A leucine on a loop of the target, a bacterial flavin reductase, sits beside a serine at one end of the site considered here. The rest is mostly strands and the tip of a helix, faced by two helices of a small binder.

Target: MLNQARASAEQLSPHDQAEFRRALGHYPTGVCIVTAQHDNKPIGMTIGSFTSVSLDPPLVGFLPAHSSQTWPLIAKAGAFCVNILADDQSDLPGRFAKRDADRFQDIAHSRSSLDLPVFDGVVAWIDCTLHSAHEAGDHLFVMGNVLTLSVVRDRPPLLFCRGAFGGFVAGT

Starting binder: SGMSLQELFKKINELLKELAQMPKSPEVRRLIRQGVKVLRRVLIMIDEGDDDEDELDELIEEYEEIQAAVDEMNQ

Backbone model:
């Protein structure tokens, strides 16, 4: 007797990009904005691919696309801050995905320990120096050395799942 | 003594860790910005395989100026 759940399973092609993205969208991610300074002005880019990498030495990672026009500037800066967004900050990710010349206009922010932009109200921030960048298909796999970090606000993190923003609710 | 580019990279990261832990006066903030600029130039040299000894010497001098300022503040 076959399990009815197996009979309803959908098989998708990894070479159909829409199907690939749809399948991966079932894996929830956090939402971060990676910030830096370029020519004494703040810059930032939205990242959903953030991960821990190592406890000793303390390393974190993320995967910017090769098509990003912001990542080369952050890489030249050599230091960056990962801003872990709260569930009440869902309006920020789209702002840093656009080619707006003044993305930081009217956004309240302060400075991290490395003097890098930190948005007011984030859950946490992580100050890094660039460790390495490795080719990963149409992306780079970037690792950062963690120098300092802070948990700022006791609030659920912003999540992204199935094309929608949401918050974390702990189970029983 | 002649510091290699890789040794400078390690040293500037260590210096930035120390600065990041210090109270944030205007002078400390200035030194952080200066140190990040040194780090950026070092990373560009590493990525390009640049072996310009004059530029490396200049970066070492900038690093040493930051280190001396930090040492003075900690007296």
């Amino acid at each position: 007797m076959l399990n009815q759940a197996r009979a309803s399973a959908e098989q998708l092609s990894p070479h159909d990009q829409a199907e690939f993205r749809r399948a991966l969208g079932h894996y929830p991610t956090g939402v971060c904005i990676v910030t830096a300074q370029h020519d004494n002005k703040p810059i930032g880019m939205t990242i959903g691919s953030f991960t821990s990498v190592s406890l000793d030495p303390p390393l974190v990672g993320f995967l910017p696309a090769h098509s990003s026009q912001t990542w080369p500037l952050i890489a030249k800066a050599g230091a960056f801050c990962v801003n872990i967004l709260a569930d009440d900050q869902s309006d920020l990710p789209g702002r840093f995905a656009k080619r707006d010349a003044d993305r930081f206009q009217d956004i309240a922010h302060s400075r991290s320990s490395l003097d890098l932009p930190v948005f007011d109200g984030v859950v946490a921030w992580i100050d890094c120096t660039l460790h390495s960048a490795h080719e990963a298909g149409d992306h780079l796999f970037v690792m950062g050395n963690v120098l300092t970090l802070s948990v700022v606000r006791d609030r659920p993190p912003l999540l992204f799942c199935r094309g929608a923003f949401g918050g974390f609710v702990a189970g029983t | 003594s002649g510091m290699s580019l890789q040794e400078l990279f390690k040293k500037i990261n260590e210096l930035l860790k120390e600065l990041a832990q210090m109270p944030k006066s205007p002078e400390v903030r200035r030194l952080i910005r200066q140190g990040v600029k040194v780090l950026r130039r070092v990373l560009i040299m590493i990525d390009e395989g640049d072996d310009d000894e004059d530029e490396l010497d200049e970066l070492i001098e900038e690093y040493e100026e930051i280190q001396a300022a930090v040492d003075e503040m900690n007296q």

Nothing here is measured: the structures and all effects on binding are a model's predictions. Each variant is built from and compared with the template, the best design so far.

## A20L

The binder's A20, in helix 1, rests against the target's S113 and L114. What does the swap A20L do?

It is predicted to be damaging. No reliable pose emerges, perhaps because leucine needs more room than the target's loop leaves.

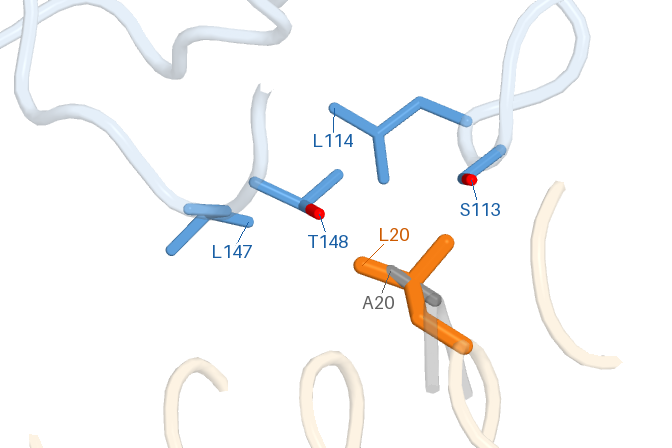
A20L beside the target's S113, L114 and L147, with the old side chain gray, the new one orange and target residues blue. In every panel, a dashed line is a polar contact in that particular model; the text follows the consensus of the predictions, so the two can differ.

## N13R, A20V, K24R and L39A

The binder's N13 hydrogen-bonds to the target's T129, which L39 also touches, while A20 and K24 meet the S113 loop. How do N13R, A20V, K24R and L39A fare together?

By the model, this variant is less likely to bind, and its placement is uncertain. Valine may crowd position 20, but any of the four swaps could be responsible.

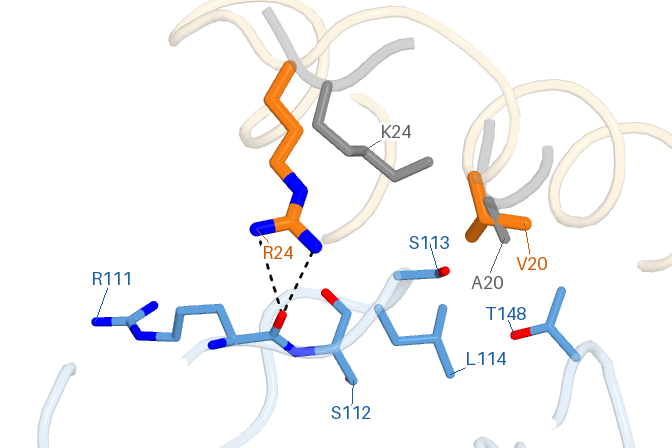
A20V and K24R near the target's R111, S113 and L114.

## D47Q

The binder's D47, in helix 2, has no lasting target contact. Does D47Q matter?

The swap is predicted to be advantageous, and joins the template. Q47 has no lasting contact here either, so contacts do not explain the gain. Removing a charge from an acidic stretch of the binder may help.

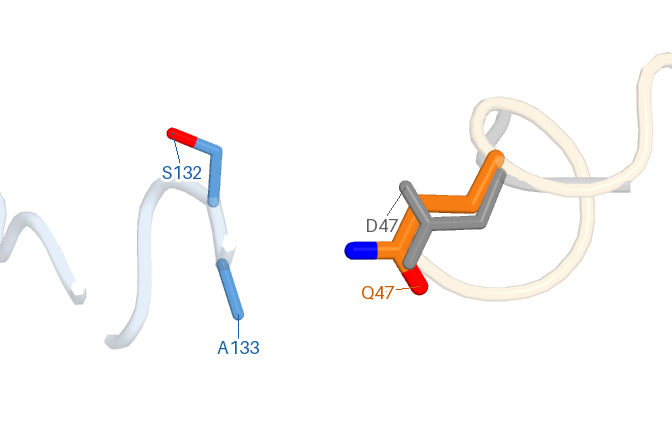
D47Q near the target's S132 and A133, with the two designs superimposed.

## L43F

In helix 2, L43 lies against the target's L130. What happens with L43F?

The model finds it tolerated, with no clear gain, so leucine stays. The ring reaches the target's H131 and S132 as well as L130, suggesting that there is room here but little reward for filling it.

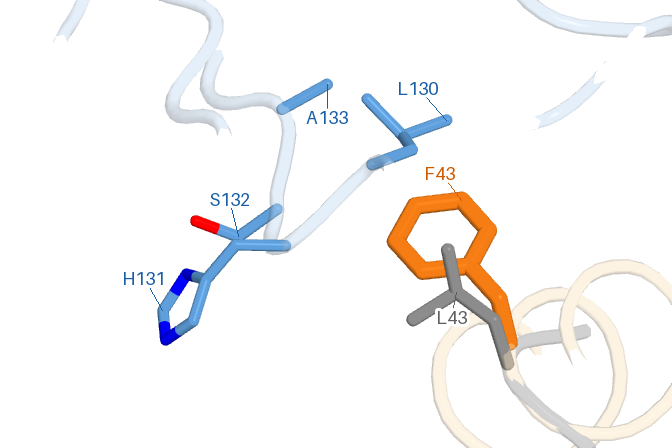
L43F beside the target's L130, H131 and S132.

## F9L

F9, in helix 1, grazes the target's L130, H131 and N145. How does F9L compare?

The variant is about as likely to bind, by the model, and is not kept. Leucine makes no persistent target contact, so the ring's light touch probably contributes little at this stage.

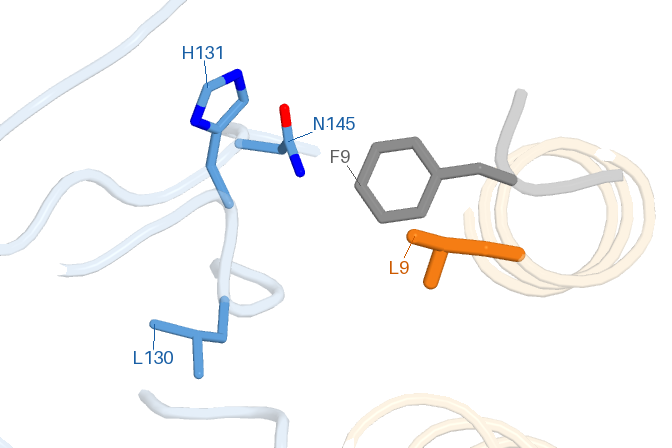
F9L near the target's L130, H131 and N145.

## A20G, V28L, L43Y and E65Q

The binder's A20 meets the target's S113 and L114, and L43 meets L130; V28 and E65 have no regular target contact. What comes of A20G, V28L, L43Y and E65Q?

Together they are predicted to be damaging. G20 makes a backbone hydrogen bond to S113, Y43 stays on L130, L28 and Q65 remain uninvolved, and the binder's K17 settles against the target's L147. Glycine may cost packing and helix stability, though its effect is not isolated.

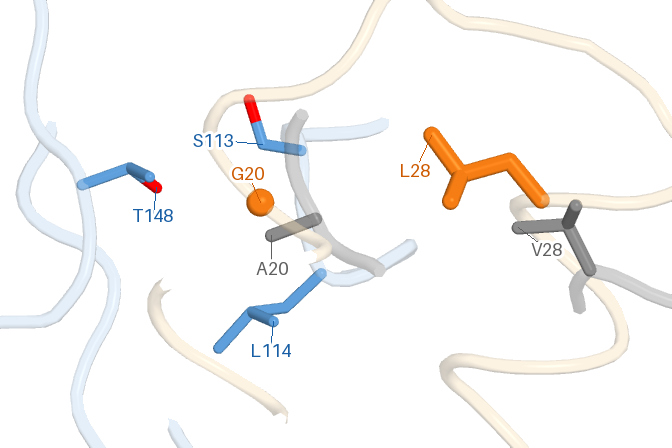
A20G and V28L with the target's S113, L114 and T148.

## A20R

The template still holds A20 against the target's S113 and L114. What about A20R?

This variant is far less likely to bind, by the model, and has no dependable pose. As with leucine, size is the probable trouble, now compounded by a charge that would be costly to bury.

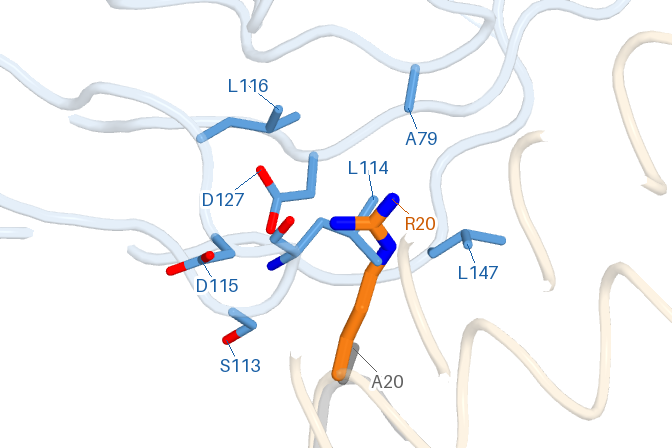
A20R near the target's S113, L114 and D115, with the two designs superimposed.

## K17I

K17, in helix 1, only brushes the target's L147. What does K17I change?

The variant is more likely to bind, by the model, and becomes the template. I17 still only brushes L147, but the binder's L16 now packs there. N13 moves its hydrogen bond from the target's T129 to N145, and L43 shifts from L130 to H131. The benefit may come from this reseating.

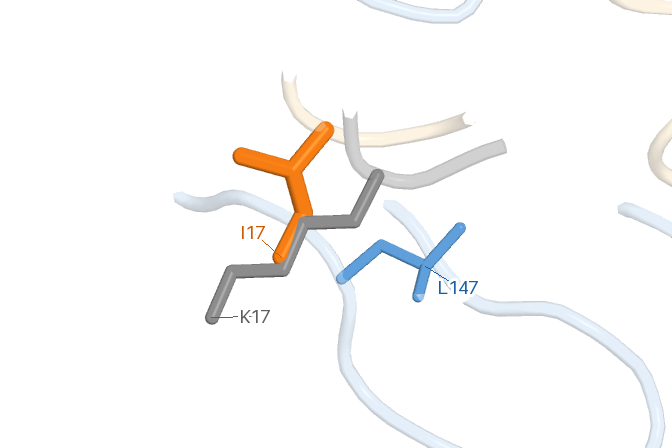
K17I beside the target's L147.

## V36A

V36, in helix 2, sits on the target's G78 and A79. What follows from V36A?

The prediction is that it is severely damaging, with no trustworthy pose. In this template, valine's two methyl groups may supply packing that nothing nearby replaces.

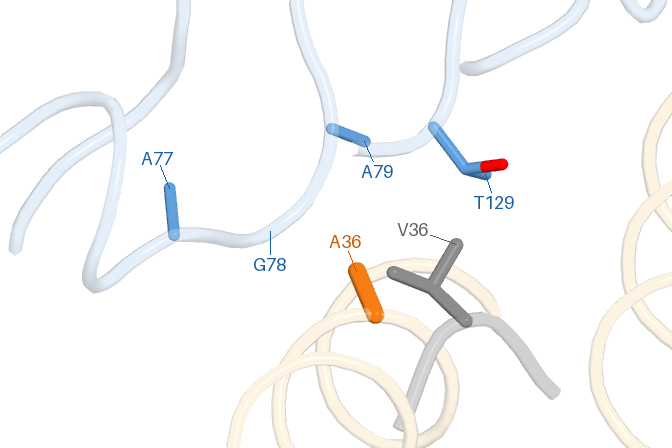
V36A facing the target's A77, G78 and A79.

## I17E, V36A, L39N and R40Y

The binder's I17 grazes the target's L147, V36 covers G78 and A79, and L39 touches T129. R40 leans on G78 and hydrogen-bonds to the backbone of A75 and K76. How do I17E, V36A, L39N and R40Y combine?

This variant is far more likely to bind, by the model, and all four swaps enter the template. N39 hydrogen-bonds to the target's backbone at G78 and L130, Y40 packs against A75, K76 and L130, A36 touches G78, and E17 grazes L147.

Elsewhere, the binder's N13 regains its bond to T129, I32 meets L114, and R33 nears the like-charged R111. L16 leaves L147, and Q47 loses a bond to the H131 backbone.

Since V36A alone is predicted to be damaging, context matters. The small alanine may let helix 2 settle where asparagine and tyrosine can engage, but no single swap can take the credit.

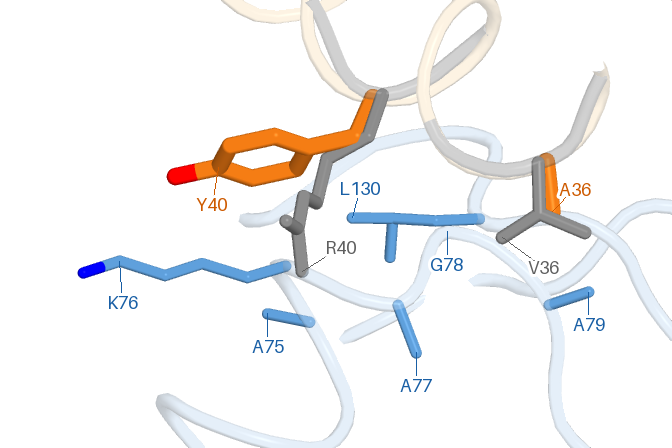
R40Y and V36A near the target's A75, K76, G78 and L130, with the two designs superimposed.

## A20G, I32V, R33Q and L43I

The binder's A20 and I32 both touch the target's L114, with A20 also on S113. R33 forms a salt bridge with D115 near R111, and L43 spans L130 to S132. What results from A20G, I32V, R33Q and L43I?

The set is predicted to be strongly damaging. G20 scarcely reaches the loop, V32 retains L114, Q33 trades the salt bridge for a light touch on the target's Q37 and N40, and I43 loses S132. The binder's A36 gains A79, while N13 loses its bond to N145. Thinner packing is a plausible cause, though blame cannot be divided.

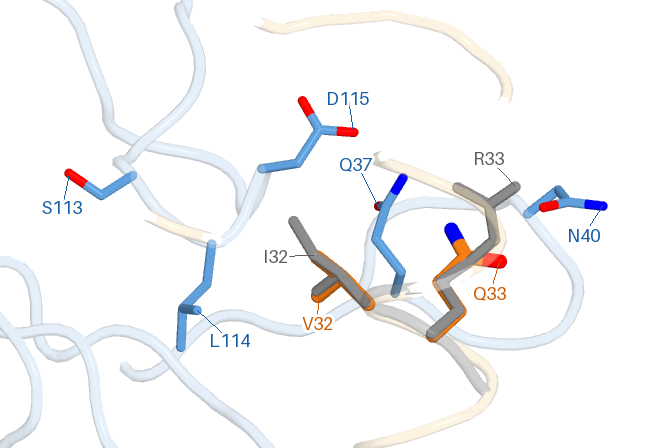
R33Q and I32V with the target's Q37, N40, L114 and D115.

## K37L

The binder's K37, in helix 2, skims the target's K76 and A77. Does K37L make a difference?

Binding becomes less likely, by the model. Leucine skims the same residues, but the binder's Y40 loses L130, and R33 moves away from R111. A small shift of helix 2 may be the cause.

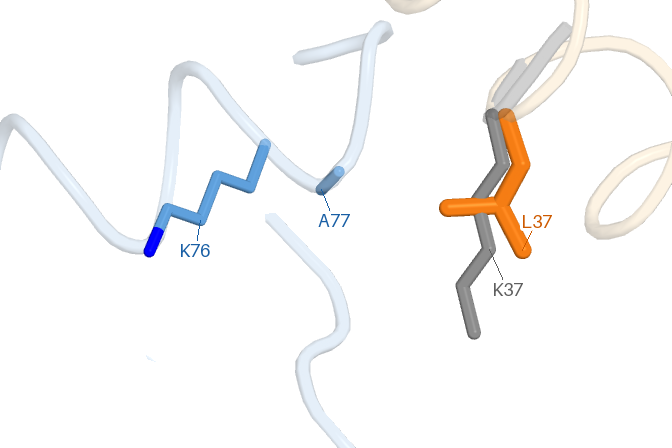
K37L near the target's K76 and A77.

## E17I

E17 makes only glancing contact with the target's L147. What does E17I do in this template?

It is predicted to be tolerated, without clear benefit, and glutamate stays. I17 packs on L147, and the binder's N39 adds contact with T129. Since glutamate does about as well, the earlier gain from K17I may owe more to removing lysine than to adding a hydrophobic group.

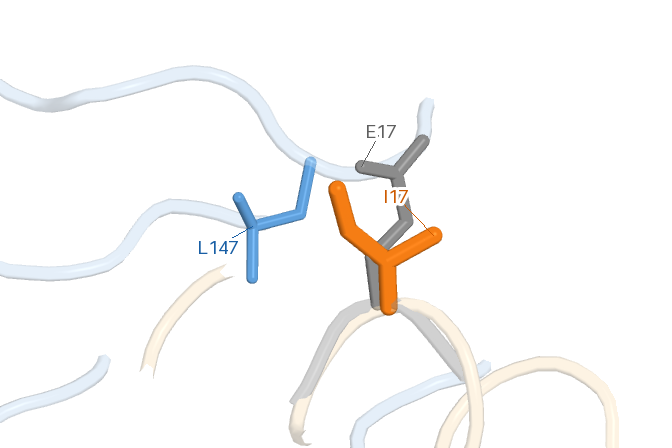
E17I beside the target's L147.

## F9Y, L16F, K24A and R33N

The binder's F9 rests on the target's H131, and L16 lightly touches L114, T129 and L147. K24 packs on S113 and bonds to its backbone, while R33 pairs with D115. How do F9Y, L16F, K24A and R33N perform?

By the model, the variant is much less likely to bind. Y9 hydrogen-bonds to the target's N145 and F16 packs on T129 and L147, but A24 and N33 lose touch. The binder's A20 also leaves S113 and L114, and Y40 leaves L130. The new contacts seem unable to offset a loosened hold on the loop.

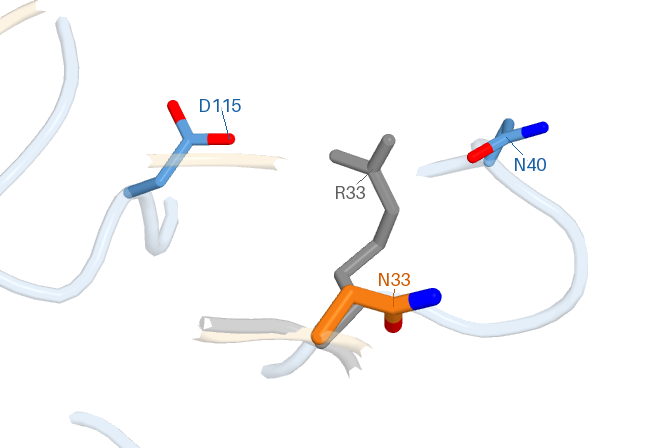
R33N near the target's N40 and D115.

## R33Q

The binder's R33 pairs with the target's D115 while lying close to the positive R111. What does R33Q do alone?

The model rates it as tolerated, and the template is unchanged. Q33 hydrogen-bonds to the target's N40. That bond and relief from repulsion may balance the lost salt bridge, so this swap alone is unlikely to explain the earlier setback that included it.

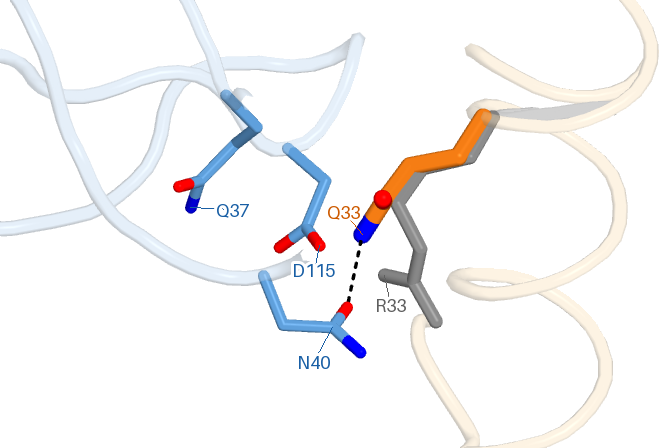
R33Q with the target's Q37, N40 and D115.

## L19M

L19, in helix 1, has no sustained target contact. What is the effect of L19M?

It is predicted to be neutral and is not adopted. Methionine just reaches the target's S113, probably too lightly to matter.

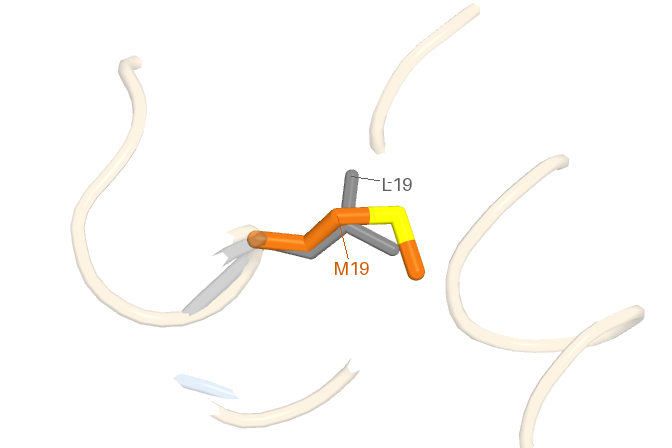
L19M, with no target residue close enough to be drawn.

## What the predictions favor

The best design carries K17E, V36A, L39N, R40Y and D47Q. It has a confidently modelled interface and is predicted to be far more likely to bind than the starting binder.

Final binder: SGMSLQELFKKINELLEELAQMPKSPEVRRLIRQGAKVNYRVLIMIQEGDDDEDELDELIEEYEEIQAAVDEMNQ

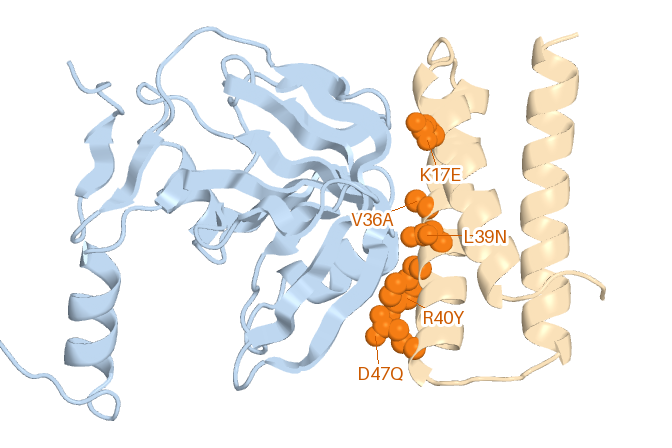
The final complex, with the target pale blue, the binder pale orange and side chains that differ from the start as orange spheres.

At the target's S113 and L114, the predictions favor a small alanine at binder position 20, flanked by K24 and the hydrophobic I32. Leucine and arginine at 20 are to be avoided, and every variant with glycine or valine there also falls behind, though alongside other swaps.

Around the target's A75 to G78 and L130, they favor a small A36, a backbone-bonding N39 and an aromatic Y40, taken as a set. Shrinking position 36 alone is predicted to be damaging, as is replacing the binder's K37 with leucine.

Along the target's strands, the binder's N13 supplies hydrogen bonds to T129 and N145. Position 43 accepts leucine or phenylalanine, and position 47 favors neutral glutamine, which ultimately bonds to the A133 backbone, over aspartate. The model leaves further latitude at binder positions 17 (glutamate or isoleucine rather than lysine), 33 (arginine or glutamine) and 19 (leucine or methionine).